Mutations in a helical minibinder against an Actinomadura globin

The surface that the binder covers on the target, a globin domain-containing protein from Actinomadura, is formed mostly by helices, with a few loop residues. It is rich in leucine, valine and aromatic side chains, interspersed with polar and charged ones. The binder is a 63-residue minibinder with two helices. Every structure and binding outcome described here is computed, and none is measured.

Target sequence: MMLVDPQKLKDNFALVAVNGVDVAEYFYADLFAREPQLRSLFPAGMSKQHEVLLGALSEIVSTVDDQDELVPFLRDLGRRHHDFGVLDEHYAPVGASLIATLAYFTGPGWTEDLERDWRAAYGLVAKVMSDAATELVS

Starting binder sequence: NSAEFLKFYLLIPFIFKQLFRLIDFLAENDDDDDDDAFEELLERMKREFRFFLEFTDEIEKRQ

Predicted starting complex, target first:
């Protein structure tokens, strides 16, 4: 459910993304400030994580329909063990850090309408992920 | 925990990929013509996330 033009969100992120890898650096710094316990879950050098996040964000902005690359990415990482816990407690700080990052790089153009619409879009994605995790096989 | 490391290393880019897919879809389909396409997008997002969870769970079992 969106209350404002989704093109405005797309345009806002395109503007923010001009800042390149600095966006990812800010996001993770803000996330770790909110949730310090998460820092030890990431490598000491974060440059690769910043590039991966920037790459994912840039691909979405420029490429609409290619979902086939997700499976090979997961398979390459699938040689390591992985565990998902309760995801609701993790979605909130991630969303808060995303909103703070967008606001920071947008600067004076940041409005309550932009924040509300970004929160609504993020909330929908977080709900879809949470519902998927809790649904029984059908 | 190494399991939580892998979760956050992969999960955050995955969430953002889905978020920007949603926004791009809404921008391209701003008229109300195709509620079926929107519902299909949501179902695809759910399937991809379940695959992500099952894939990571299977890796954990191979410990």
């Amino acid at each position: 459910m969106m209350l404002v033009d989704p093109q405005k969100l797309k345009d806002n992120f395109a503007l923010v993304a001009v800042n390149g890898v600095d966006v990812a650096e800010y996001f993770y710094a803000d996330l770790f400030a909110r949730e310090p316990q998460l820092r030890s879950l990431f490598p000491a050098g974060m440059s690769k994580q910043h590039e991966v996040l920037l790459g994912a964000l840039s691909e979405i902005v420029s490429t609409v329909d290619d979902q086939d690359e997700l499976v090979p990415f997961l398979r390459d990482l699938g040689r390591r063990h992985h565990d998902f816990g309760v995801l609701d407690e993790h979605y909130a700080p991630v969303g808060a850090s995303l909103i703070a990052t967008l606001a920071y790089f947008t600067g004076p153009g940041w409005t309550e309408d932009l924040e509300r619409d970004w929160r609504a879009a993020y909330g929908l994605v977080a709900k879809v992920m949470s519902d998927a995790a809790t649904e029984l096989v059908s | 925990n190494s399991a939580e490391f892998l979760k956050f290393y992969l999960l955050i880019p995955f969430i953002f990929k889905q978020l920007f897919r949603l926004i791009d879809f809404l921008a391209e389909n701003d008229d109300d013509d195709d509620d079926d396409a929107f519902e299909e997008l949501l179902e695809r997002m759910k399937r991809e996330f379940r695959f992500f969870l099952e894939f990571t769970d299977e890796i954990e079992k191979r410990q």

Each variant is made from the running best and compared with it. At first this is the starting design, which the prediction cannot place reliably on the target.

The first variant carries R50I in binder helix 2, and no effect on affinity is expected. Whereas the arginine has no dependable placement, the isoleucine rests against target L136. This nonpolar pairing is chemically reasonable but brings no evident gain, and the mutation is not kept.

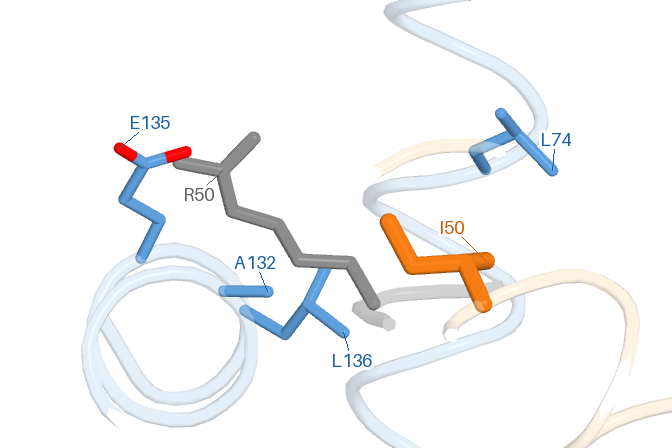
Binder R50I with target L74, A132, E135 and L136, showing the old side chain in gray, the new one in orange and target residues in blue. Throughout, dashed lines are the polar contacts of just the one model drawn; only those that persist from model to model count as bonds in the text.

Predicted affinity following I12M and F20L, both in helix 1, is maintained. Each exchanges one hydrophobic side chain for another, and the placement of both positions remains uncertain, so there are no contacts to interpret. Neither mutation is carried forward.

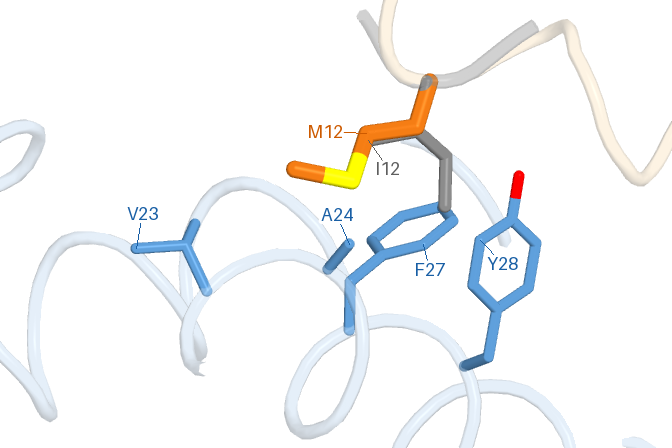
Binder I12M with target V23, A24, F27 and Y28, the old binder laid onto the new pose.

After L19W in helix 1, the binder is predicted to bind more loosely. Tryptophan may be too bulky here, but neither side chain is placed well enough for contacts to explain the loss. The binder keeps L19.

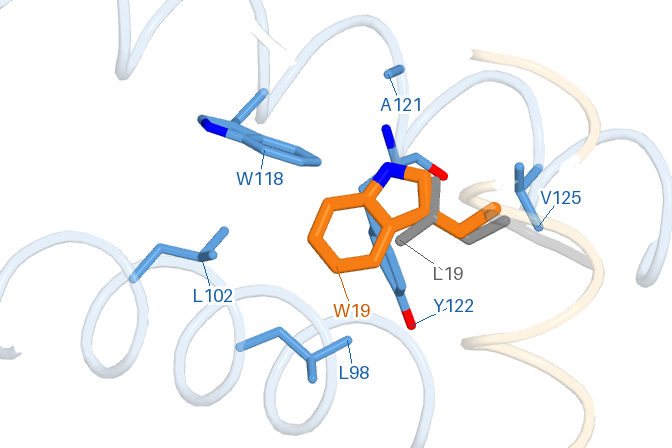
Binder L19W with target L98, L102, W118, A121, Y122 and V125.

Following E48L in helix 2, the complex is predicted to be less stable. The mutation replaces a charged side chain with a nonpolar one, with no trustworthy pose before or after to show why that matters. It is discarded.

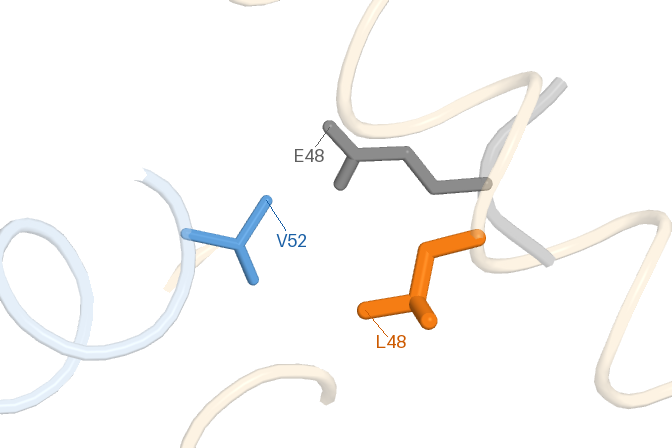
Binder E48L with target V52, the old binder laid onto the new pose.

The E48K variant is assessed next, and its computed binding is on par with that of the running best. The lysine forms a salt bridge with target D65, where the glutamate has no settled partner. Since either charge fares better than leucine, this position may prefer a polar side chain. The binder retains E48.

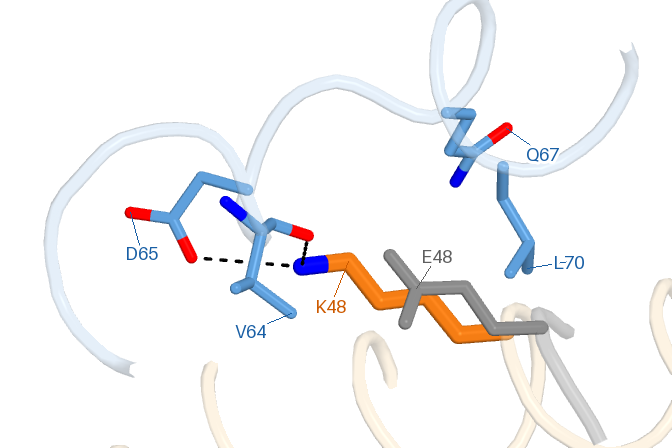
Binder E48K with target V64, D65, Q67 and L70.

For A3V with D24N, both in helix 1, no effect on affinity is expected. One slightly enlarges a nonpolar side chain and the other removes a negative charge, but their placement on the target stays unresolved. Both are set aside.

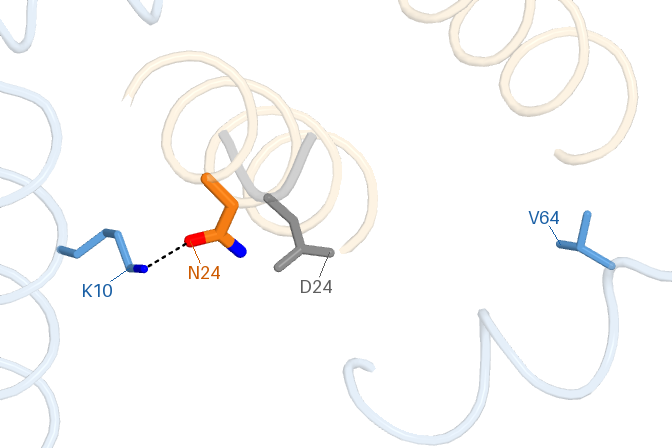
Binder D24N with target K10 and V64.

Modelled affinity following F52Y and L53I in helix 2 stays near that of the running best. Both positions acquire definable contacts: binder Y52 lies against target L74, and binder I53 against target A133 and L136. These hydrophobic contacts yield no clear advantage, and the starting design remains the running best.

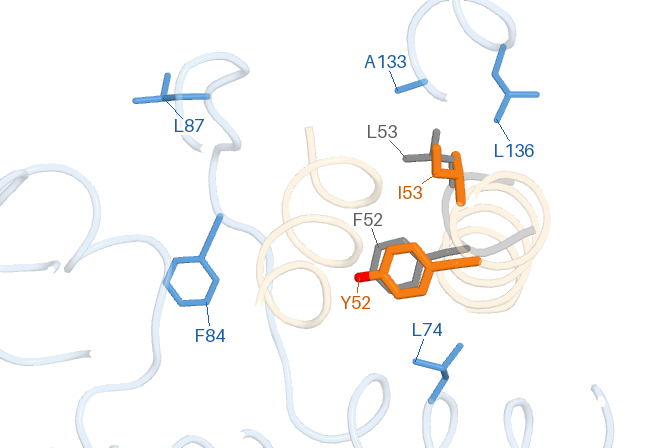
Binder L53I and F52Y with target L74, F84, L87, A133 and L136.

After P13Q in helix 1, the binder is expected to bind more tightly. The proline has no reliable position on the target, whereas the glutamine makes a hydrogen bond to target Y28. Proline lacks a backbone amide hydrogen and tends to disrupt helices, so the gain may reflect a more regular helix, the new hydrogen bond, or both. This variant becomes the running best.

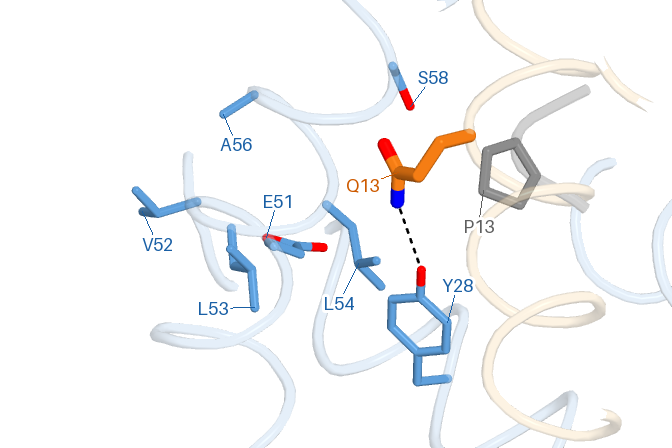
Binder P13Q with target residues including Y28, E51, L53 and L54.

Following L11W in helix 1, the modelled complex is more stable. The leucine touches target L87 and Y91; the tryptophan keeps these neighbors and also reaches target H90 and V94. Its broad indole ring plausibly fills this partly aromatic patch better, outweighing a lost contact between binder M45 and target V125. L11W is carried forward alongside P13Q.

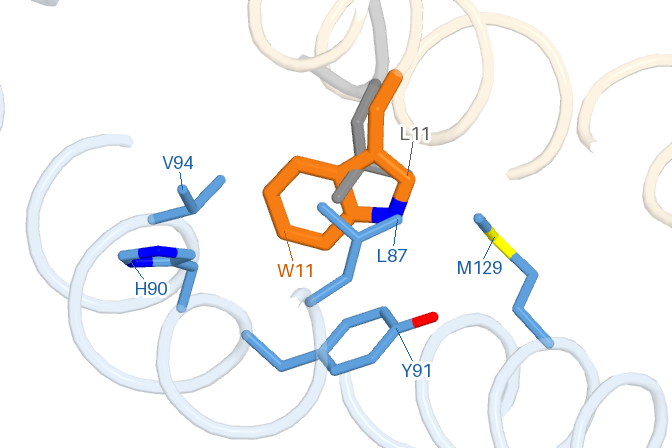
Binder L11W with target L87, H90, Y91, V94 and M129.

The next variant combines K17Y in helix 1 with E54F in helix 2, and its predicted binding is stronger than that of the running best. Binder position 17 shifts from target S62 to the nonpolar V61. At position 54, the glutamate only grazes target L74, while the phenylalanine packs against both F73 and L74.

Helix 1 contacts also rearrange. Binder Y9 gains target F42 and H50, and binder L10 gains target L53, while binder F5, L6 and F8 lose target L54, L57 and L31, respectively. Aromatic rings probably suit these hydrophobic surfaces better than charges do, although the gain cannot be assigned to either mutation alone. Both enter the running best.

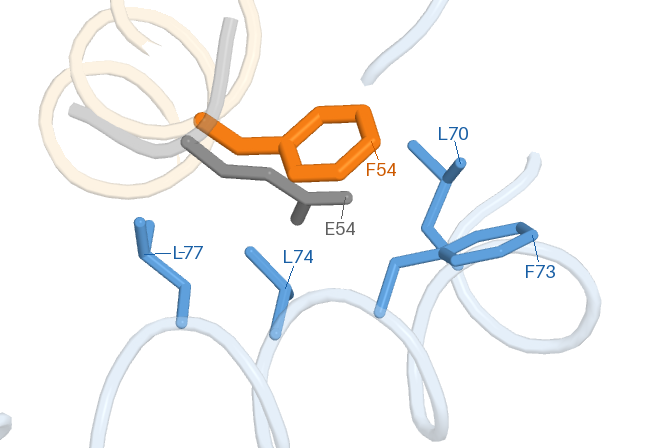
Binder E54F with target L70, F73, L74 and L77.

The expected effect of L26I in helix 1 with E58S in helix 2 is detrimental to affinity. Binder position 26 keeps target P6 but trades target M2 for V4, and position 58 makes no consistent target contact in either form. This small shift does not clearly explain the loss. Both new residues favor helices less than those they replace, which may contribute. Neither is kept.

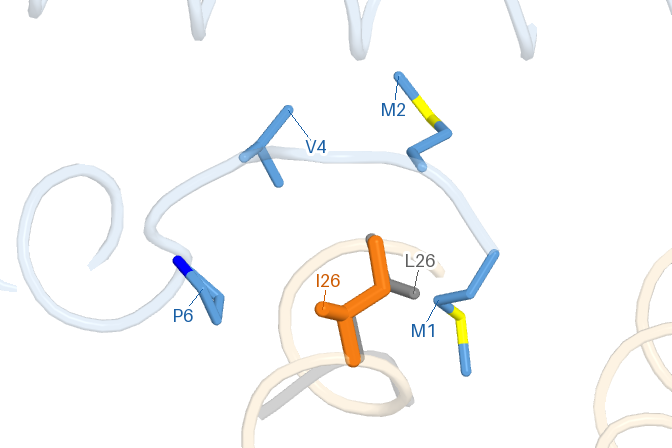
Binder L26I with target M1, M2, V4 and P6.

Computed affinity following F49Y and K61R in helix 2 is maintained. Either ring at binder position 49 rests on target M129, and either basic residue at position 61 puts a positive charge near target R80. Elsewhere, binder W11 gains target M129, and the contact with target V94 passes from binder W11 to I12. The chemistry changes little, and the running best stands.

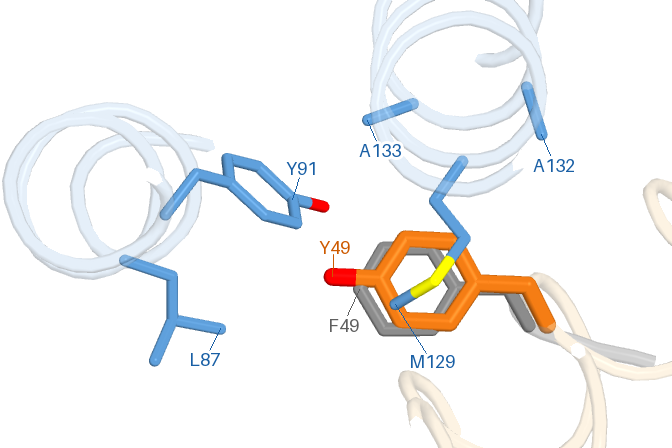
Binder F49Y with target L87, Y91, M129, A132 and A133.

After D24N in helix 1 and F51D in helix 2, the binder is predicted to bind far more loosely. The salt bridge from binder D24 to target K10 dwindles to a glancing contact. Binder F51 sits among target V64, Q67, L70 and L74, whereas the aspartate finds no lasting partner.

Binder D57 also loses its packing against target L77. New contacts of binder I12 with target Y28 and binder F54 with target L136 do not compensate, nor does the separation of binder K61 from target R80. This variant alone cannot apportion the loss between the mutations, and both are rejected.

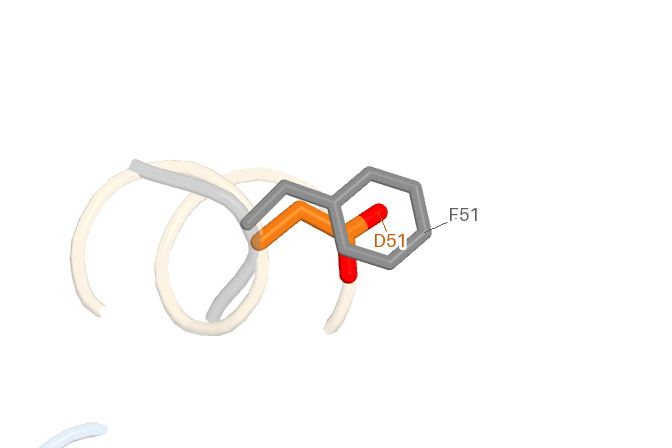
Binder F51D, the old binder laid onto the new pose, with no target residue close enough to be drawn.

Following K61R alone, the complex is predicted to be about equally stable. Arginine, like lysine, leaves a positive charge beside target R80, so any repulsion presumably persists. The binder keeps K61.

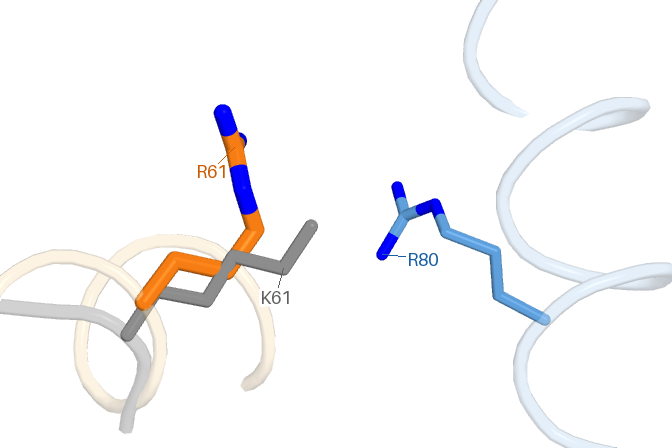
Binder K61R with target R80.

When F51D is assessed by itself, its modelled binding is far weaker than that of the running best. Packing against target V64, Q67, L70 and L74 again disappears, as does that of binder D57 against target L77. Added contacts of binder F16 with target V94 and binder L22 with target V125 do not make up for this. F51D is thus sufficient for a large loss, probably because a short, charged side chain cannot cover this mostly hydrophobic patch. The separate cost of D24N in this background remains unknown, and F51 is retained.

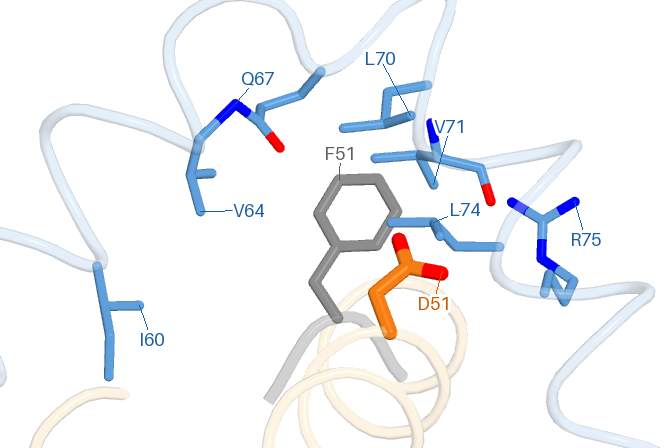
Binder F51D with target residues including V64, Q67, L70 and L74.

For F49Y alone, no effect on affinity is expected. The ring still lies on target M129, and target V94 again exchanges binder W11 for I12 as a neighbor. The added hydroxyl appears to be tolerated without contributing, and the mutation is not adopted.

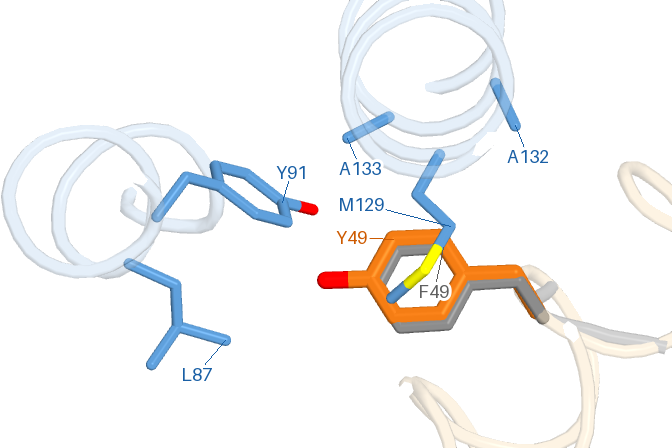
Binder F49Y with target L87, Y91, M129, A132 and A133.

The best design overall carries L11W, P13Q, K17Y and E54F. Its predicted binding is far better than that of the starting design, and its interface is modelled with confidence.

Final binder sequence: NSAEFLKFYLWIQFIFYQLFRLIDFLAENDDDDDDDAFEELLERMKREFRFFLFFTDEIEKRQ

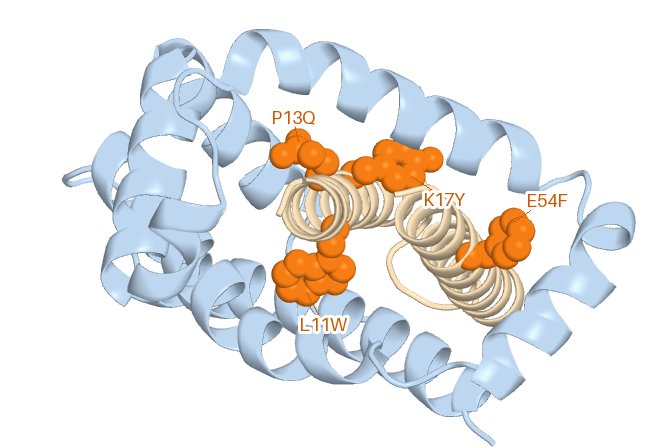
The whole final complex, with the target in pale blue, the binder in pale orange and the side chains that differ from the start as orange spheres.

Against this target, the predictions favor large hydrophobic side chains on both binder helices. The clearest cases are binder F51, on the patch around target V64, L70 and L74, and binder W11, which covers target L87, H90 and V94 and hydrogen bonds to target Y91 in the final model. Binder Y17 and F54 are favored as a pair, facing target V61 and target F73 and L74, respectively. Binder F5, F8, Y9, I15, L19 and I23 provide further broad packing, although of these only L19 is probed by mutation.

Polar side chains appear to suit places where the target offers a partner. Glutamine is favored over proline at binder position 13, opposite target Y28. The final model also has salt bridges from binder D24 to target K10, binder R44 to target D65, binder K46 and R50 to target E135, and binder D57 to target R80, though their individual value is not established.

Above all, the predictions disfavor aspartate in place of the ring at binder position 51. They also disfavor L26I combined with E58S and, in the uncertainly placed starting design, L19W and E48L. Conservative exchanges such as F49Y and K61R are tolerated but offer no predicted gain.